Minibinder design against methyltransferase type 11

The target is a methyltransferase type 11 from Comamonadaceae.

Target sequence: MNLTGGWHWHVRAWRSQARWAPACVQINDWLMAQGMPRQQLVLIGASAGWMLPTAWLAQFEEVHAWDIDPWAKPLFYARHGRHLKRQGTGVHLHTGDGLALLPELVRSMPGAFFWFDNVLGQLRFTGLPLQETARQLGQIQHQMKGVAWGSVHDRMSGPRRPDHPWPKPKAALAGWAMESSPGQDWLRSTGAVSPWLDHLTEQVLPQGTPVQYTAWPFKPGYAHWLEMGWCPPTL

Starting binder sequence: MRRDDDDDDREERREFRKQLRMMLEELDHLERELDRRYREYVRRHDDDDGDDEEREAFEREYREEIRAIRALMRMVRSALRD

Predicted structure:
Amino acid sequence: MNLTGGWHWHVRAWRSQARWAPACVQINDWLMAQGMPRQQLVLIGASAGWMLPTAWLAQFEEVHAWDIDPWAKPLFYARHGRHLKRQGTGVHLHTGDGLALLPELVRSMPGAFFWFDNVLGQLRFTGLPLQETARQLGQIQHQMKGVAWGSVHDRMSGPRRPDHPWPKPKAALAGWAMESSPGQDWLRSTGAVSPWLDHLTEQVLPQGTPVQYTAWPFKPGYAHWLEMGWCPPTL
Amino acid sequence: MRRDDDDDDREERREFRKQLRMMLEELDHLERELDRRYREYVRRHDDDDGDDEEREAFEREYREEIRAIRALMRMVRSALRD
């Protein structure tokens, strides 16, 4: 019985709830305001849903959640699933690699809304060569053809000056590179101190997709820039 | 599709409860391991006569980690009661 890979995240998330709260509010406000389909939800990589609002999840008739971490299912149930069931939302929790199963999930649930929850920006830490990670992230759009889908993911992360003000959430368009003027402006707005890490997610959302950027106070002196957006079904 | 097949529902619930109990056992193990590491640290640094700032930071980190593990255990226990 080996659960050591998952528990560190859940401990960090629990300890960080107050620190993360401003980012969670921004994500939650954005999700509640979006017009994505509300029949079926397929969550990929949500873990225990530490940064998701139960109120948004409860707007769906059915929620299916996939995570490779065996700790995710019991904790997601405790945080969200029990409440969702009481409100009449169907809840189906699965331990498994939702990314590997995408073709099957898309084929079996083509009318669902697919949400990649704080997972795609983490692929660079799985041990694959960085070039392969970027290639796989660039394939998400193709894999999601024909369905409505979206993602919240890190674009970049790094150290920052502790006394620098936190930037407000920003509306923008997807498709810029970290080295570009917009990328450098975002680093400056955060009070970034070199070096910052590229999470290789530039190509996840179609270029020009309306997005929101939210600064995530991950730990003391360290921030992530989160990008969130969604797409209606494409031809 | 009919969603109240009693046999499938009972088996699914039994398996889920088994997963919760296994998770509680692992969390209990982690708590004991952290407690052992804390006691070992205290024993190895029992005559530290310098600045105690480093010791206080270690103790604060330990307390926060133990609180987090216990909170996770409470969540899992609460799920077992459903």

All structures and effects here come from computer prediction, with no assay behind any verdict.

1. What does Q19L do to the starting design? Result: The predicted effect is strongly negative. Binder Q19, in helix 1, only grazes target K73, and with leucine in its place the binder has no reliable position on the target. So slight a contact does not explain so large a loss. The starting sequence remains the working design.

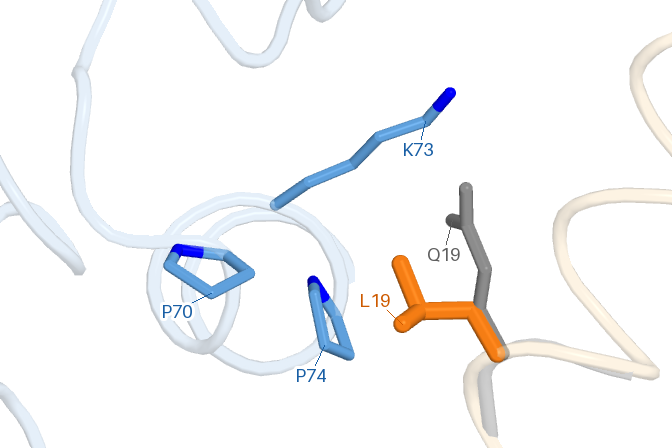
Q19L is overlaid on the earlier pose near target P70, K73 and P74, with the old side chain gray, the new one orange and target residues blue. These views use one predicted model apiece and draw its polar contacts as dashes; the discussion ignores those that don't recur across predictions.

2. How does L72F fare in helix 2? Result: It has a large negative predicted effect. Binder L72 nestles against target H10, W50 and L75, whereas the phenylalanine variant cannot be placed with confidence. Both side chains are hydrophobic, so the likely problem is fitting a larger, rigid ring into this space.

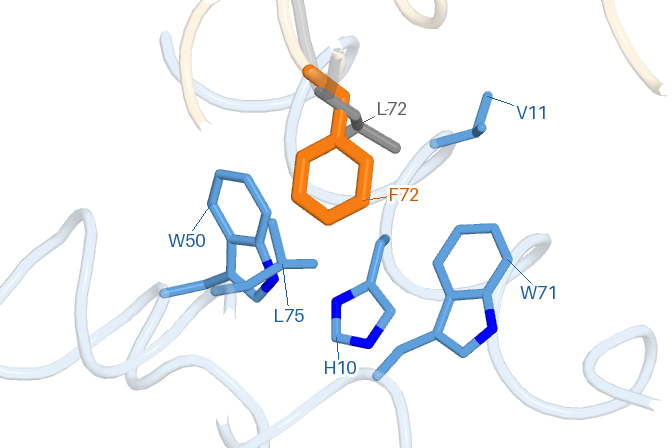
L72F is overlaid on the earlier pose among target H10, W50 and L75.

3. What follows from E61Y/E64Q/A68I/S78D? Result: The prediction is sharply negative. In the working design, binder E61 forms a salt bridge with target R15, E64 rests against that arginine, A68 fits against target V11, W14 and R15, and S78 hydrogen-bonds to target R82. The variant has no dependable pose. Lost charge pairing and crowding at position 68 are plausible causes, but cannot be separated.

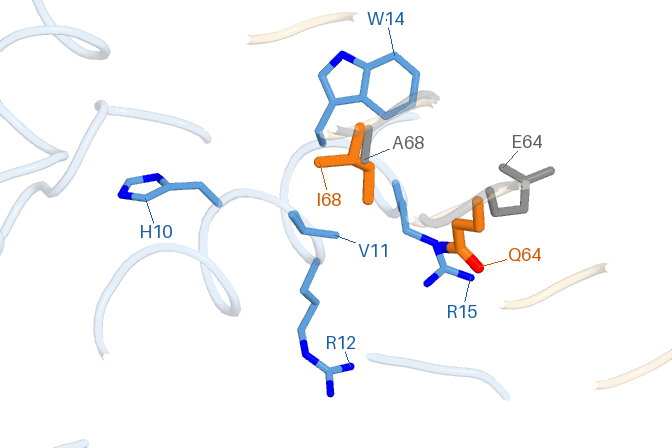
A68I and E64Q are overlaid on the earlier pose near target V11, W14 and R15.

4. What happens with A71I? Result: The predicted effect is large and negative. Binder A71, in helix 2, lies against the ring of target W14, and with isoleucine the binding arrangement becomes uncertain. Alanine's methyl group may allow a close approach that a branched side chain obstructs.

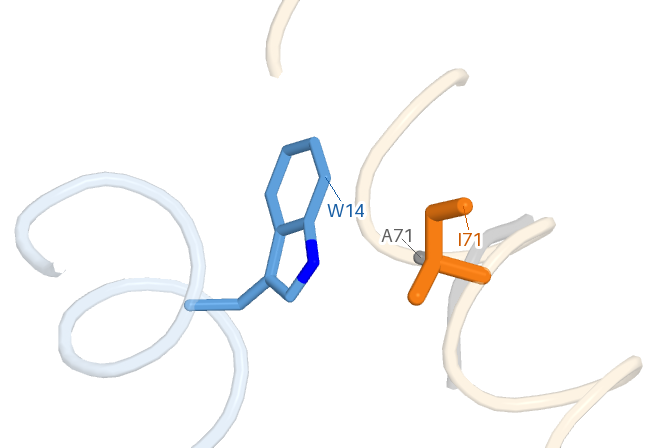
A71I is shown beside target W14.

5. How does L20M/E61A/E64M/L72T compare? Result: It comes out strongly negative in the prediction. Binder L20 originally touches target P74, E61 and E64 meet target R15, and L72 sits against target H10, W50 and L75. No convincing complex emerges for the variant. Removing two acids and making position 72 smaller and more polar could both contribute.

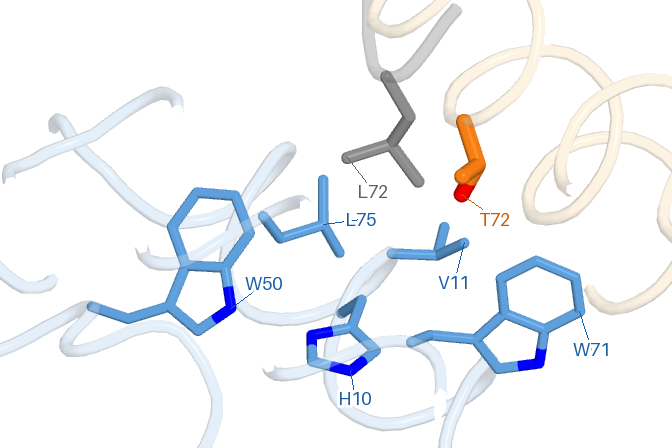
L72T is shown among target H10, W50 and L75.

6. What does E65Y/R67M/A68W/L72Y do? Result: A large negative effect is predicted. The substitutions replace binder E65, which pairs with target R15, and binder R67, which leans on target W14, along with the closely packed A68 and L72. The variant's placement is unresolved. Three new aromatic rings may be too bulky for this face of helix 2.

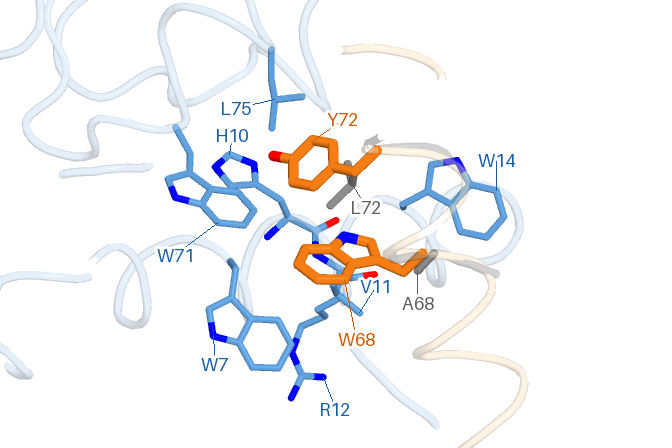
L72Y and A68W are overlaid on the earlier pose near target H10, V11, W14 and L75.

7. What is the effect of E25L? Result: The predicted effect is essentially neutral. Neither glutamate nor leucine at this helix 1 position keeps a contact with the target, which probably explains the tolerance. Elsewhere, binder L30 gains contact with target L3, and binder A79 with target A78, without evident benefit. The substitution is not kept.

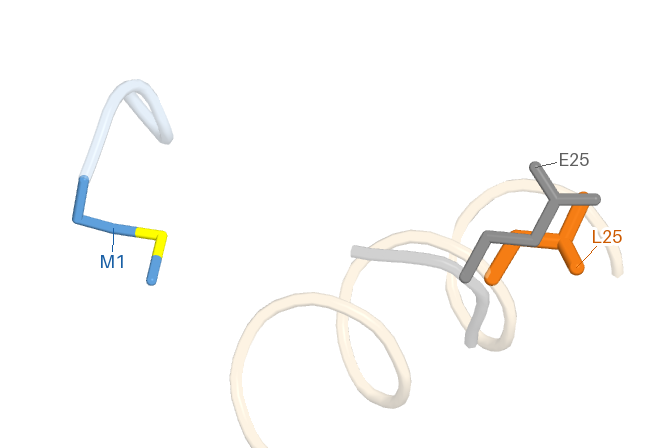
E25L is shown with target M1.

8. How does F16W fare in helix 1? Result: The predicted effect is positive, and the variant becomes the working design. Binder F16 lies against target K73, P74 and Y77, and tryptophan keeps K73 and P74. Binder M23 trades target L75 for P70, while binder M75 gains target A78. The larger ring gains no partner of its own, so the benefit may come from adjusted packing across the patch.

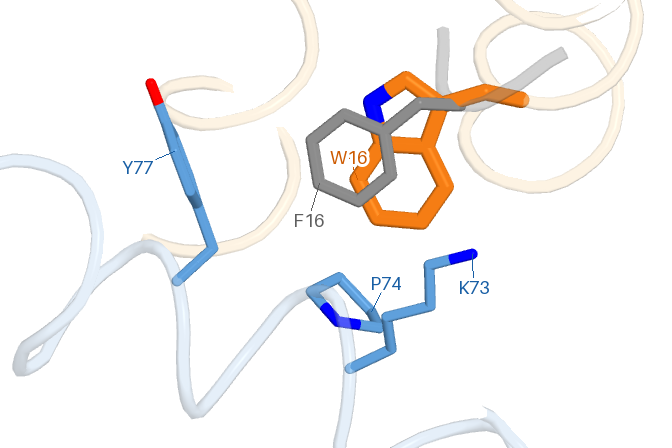
F16W is shown beside target K73, P74 and Y77.

9. What does Q19K/L20I/M23I/E64Q do to the new working design? Result: Its predicted effect is strongly negative. Binder Q19 has no lasting contact, but K19 puts a positive charge near target K73. Binder I20 only brushes target P74, which leucine packed against, and I23 loses target P70. Binder E64, now salt-bridged to target R15, gives way to a neutral hydrogen-bonding partner. Repulsion, looser packing and lost charge pairing may all contribute.

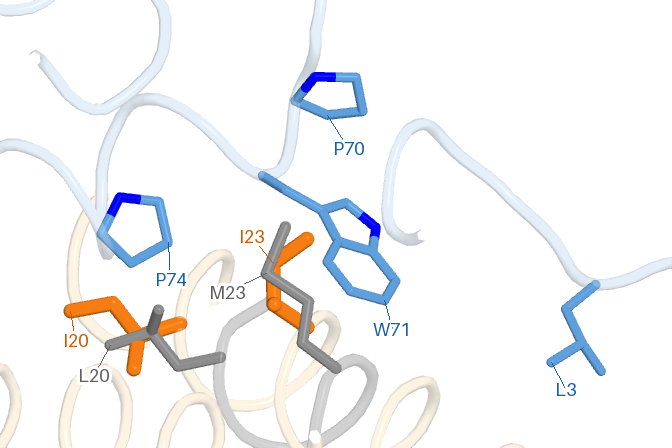
M23I and L20I are shown near target P70, W71 and P74.

10. What comes of M23L/L30F/E61D/A71P? Result: The predicted change is heavily negative. Beforehand, binder M23 spans target P70, W71 and P74, while binder L30, E61 and A71 meet target W7, R15 and W14, respectively. Afterwards there is no trustworthy pose. Proline could distort helix 2, although its share of the loss is not isolated.

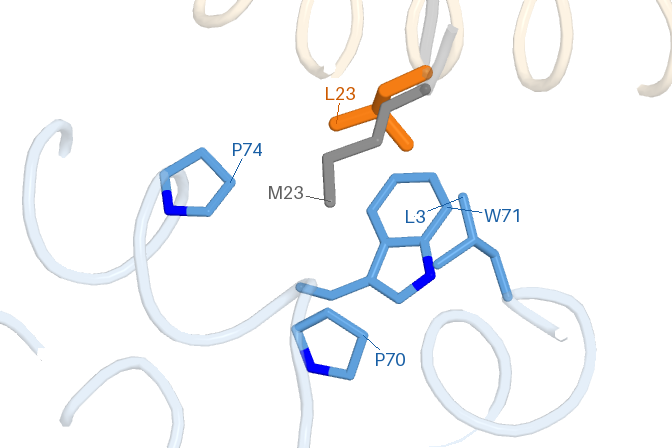
M23L is overlaid on the earlier pose near target P70, W71 and P74.

11. How does E26Y/E61R/R67S/A71G compare? Result: The effect is predicted to be strongly negative. Binder Y26 rests on target W71, which glutamate only grazed. However, binder positions 61 and 65 both lose their salt bridges to target R15, and S67 and G71 scarcely reach target W14. Helix 1 contacts also change: binder W16 leaves target P74 for Y77 and L93, and binder E12 pairs with target K85. The gains apparently cannot offset the losses around target W14 and R15.

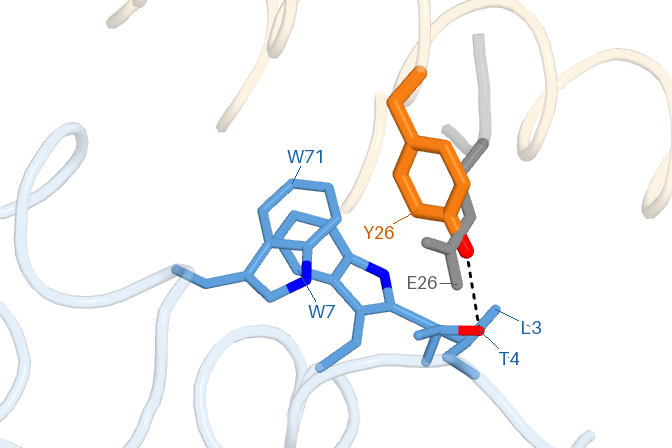
E26Y is shown near target L3, W7 and W71.

12. What does L72F do with binder W16 present? Result: Again, the predicted effect is large and negative. Binder L72 contacts target H10 and L75 in this background, and phenylalanine leaves the pose uncertain. The same outcome in both backgrounds suggests that this site suits leucine's shape better than an aromatic ring.

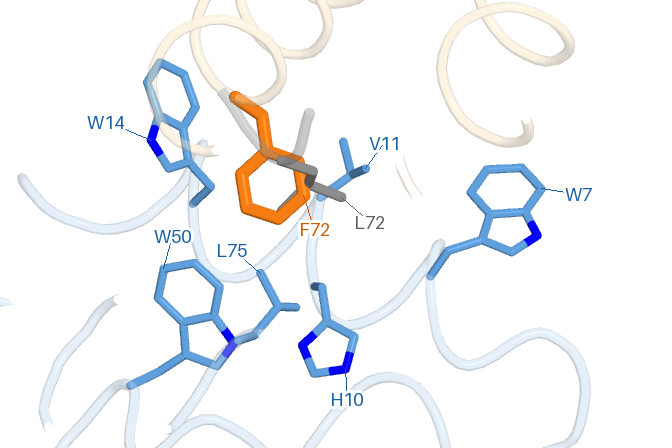
L72F is shown among target H10, V11, W50 and L75.

13. What happens with L20E/E61D/E64D/A71L? Result: The prediction is steeply negative, and no reliable complex is obtained. A charge replaces binder L20 against target P74, two acids paired with target R15 become shorter, and binder A71 grows beside target W14. Crowding at position 71 would agree with A71I, but any of these substitutions could contribute.

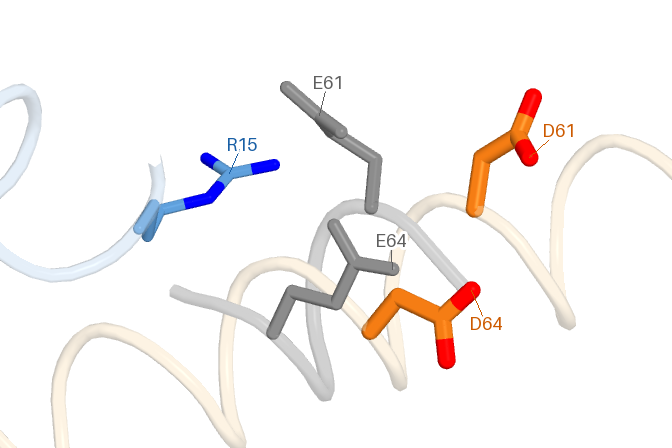
E64D and E61D are overlaid on the earlier pose beside target R15.

14. What follows from E64L/L72R/A79P/D82S? Result: A strongly negative effect is predicted. In the working design, binder E64 pairs with target R15, L72 touches target H10 and L75, A79 meets target Y77, and the terminal D82 engages target Y77 and R82. The variant cannot be positioned reliably. A charge in the leucine's packing site and a proline in helix 2 are both reasonable suspects.

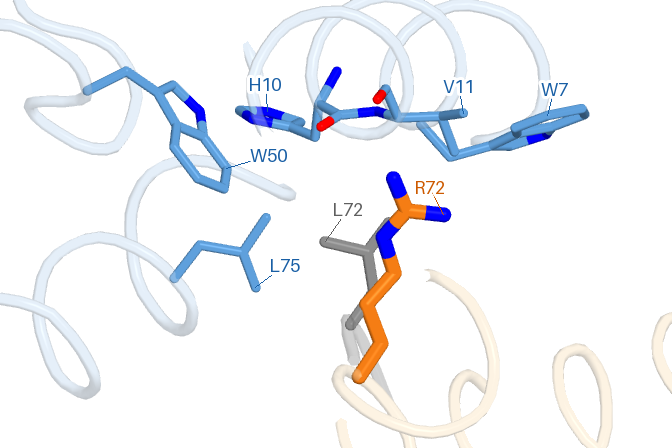
L72R is overlaid on the earlier pose among target H10, W50 and L75.

15. What does Q19L do with binder W16 present? Result: The predicted effect is negative, though less severe than in the starting design. Binder Q19 has no persistent contact here, whereas leucine reaches target P74. The binder also shifts, and its M23 loses target P70. The added hydrophobic contact seems to come at the expense of the overall fit.

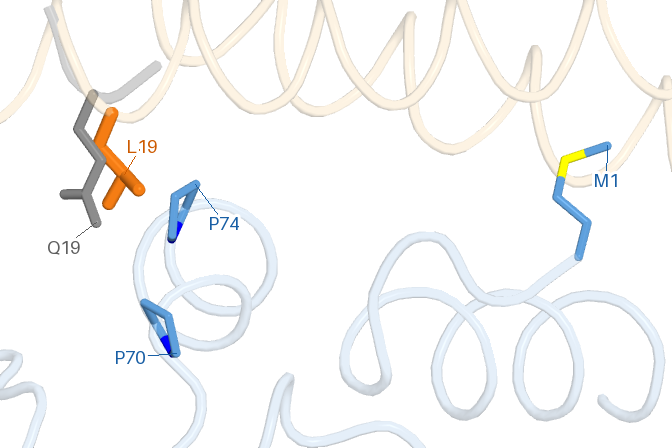
Q19L is shown near target P70 and P74.

16. How does M22K/M23G/E65T/M75I fare? Result: Its predicted effect is negative by a wide margin. Binder G23 loses most of methionine's packing, while the previously free position 22 meets target W71. Binder T65 hydrogen-bonds to target R15 in place of a salt bridge, and I75 keeps target L75 but loses A78. The binder moves, gaining contacts at the target's N-terminus as binder L27 switches from target W71 to W7. The replaced side chains may together have held the earlier alignment.

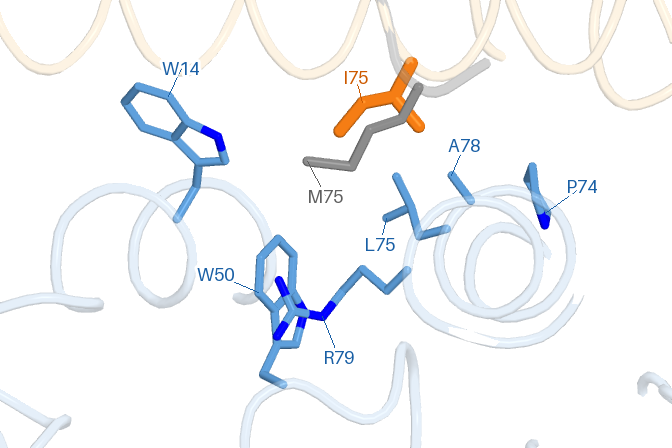
M75I is shown near target W50, L75 and A78.

17. What comes of D5M/D6N/F58Y/A79L? Result: A positive effect is predicted, and all four substitutions join the working design. Binder loop positions 5 and 6 and helix 2 position 58 make no sustained target contact before or after. Binder A79 touches only target Y77, whereas leucine reaches P74, Y77 and A78. Binder W16, M23 and L72 gain target Y77, L75 and V11, respectively, although M23 loses target P70 and D82 loses target Y77. Fuller hydrophobic packing by L79 is the likeliest explanation, but no variant tests it alone.

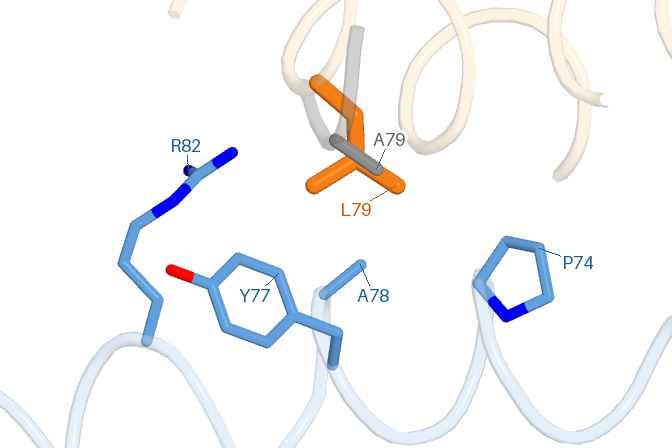
A79L is shown beside target P74, Y77 and A78.

18. What does E61Y do to this working design? Result: The predicted effect is strongly negative, and the substitution is not kept. Binder E61 forms a salt bridge with target R15, and with tyrosine the binder has no dependable placement. Made alone, this substitution shows that the position matters, probably through its charge, though the ring's bulk may also interfere.

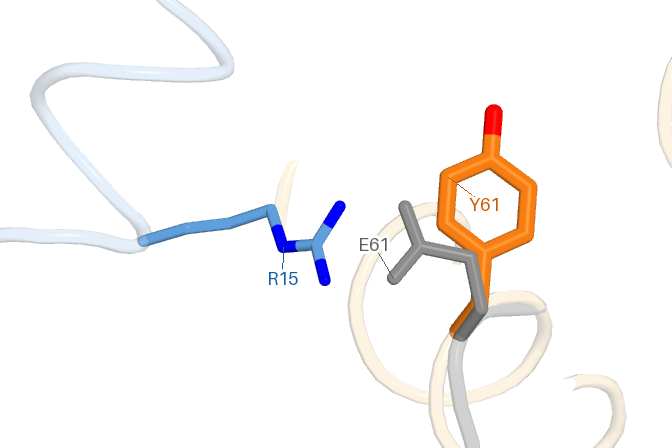
E61Y is overlaid on the earlier pose beside target R15.

The best design overall carries D5M/D6N/F16W/F58Y/A79L. It is predicted to improve on the start, and its interface is modelled with confidence.

Final binder sequence: MRRDMNDDDREERREWRKQLRMMLEELDHLERELDRRYREYVRRHDDDDGDDEEREAYEREYREEIRAIRALMRMVRSLLRD

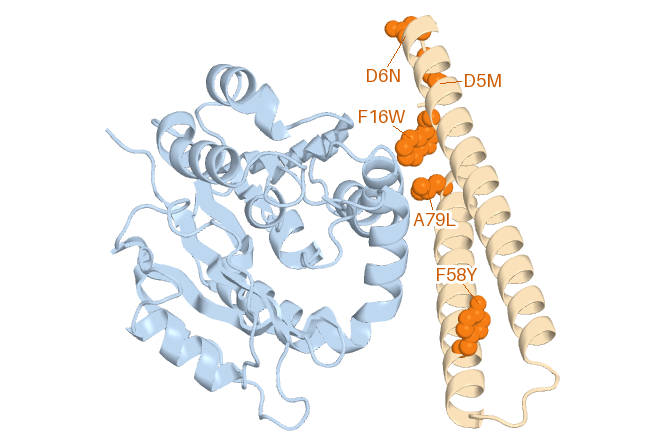
The final complex shows the target in pale blue and the binder in pale orange, with side chains that differ from the start as orange spheres.

The predictions favor a binder that lays two helices across a largely hydrophobic target surface and pairs acids with the flanking arginines. In helix 1, they favor tryptophan over phenylalanine at position 16, against target K73, P74 and Y77. The nonpolar binder residues L20, M23, L27 and L30 cover target P74, L75, W71 and W7, although these positions are altered only in combination with others.

In helix 2, single substitutions support glutamate at 61 for target R15, a small residue at 71 against target W14, and leucine at 72 among target H10, V11, W50 and L75. Combined substitutions give less direct support to binder E65, the small A68, and the hydrophobic M75 and L79. Binder S78 and D82 supply polar partners for target R82.

The predictions disfavor an aromatic ring at binder position 61 or 72, added bulk at 71, and leucine at 19. Prolines in helix 2, charges in hydrophobic packing sites, and positive charges facing target R15 or K73 also look risky, though they appear only in mixed variants. Across these variants, new contacts seem to help only when the existing fit is largely preserved.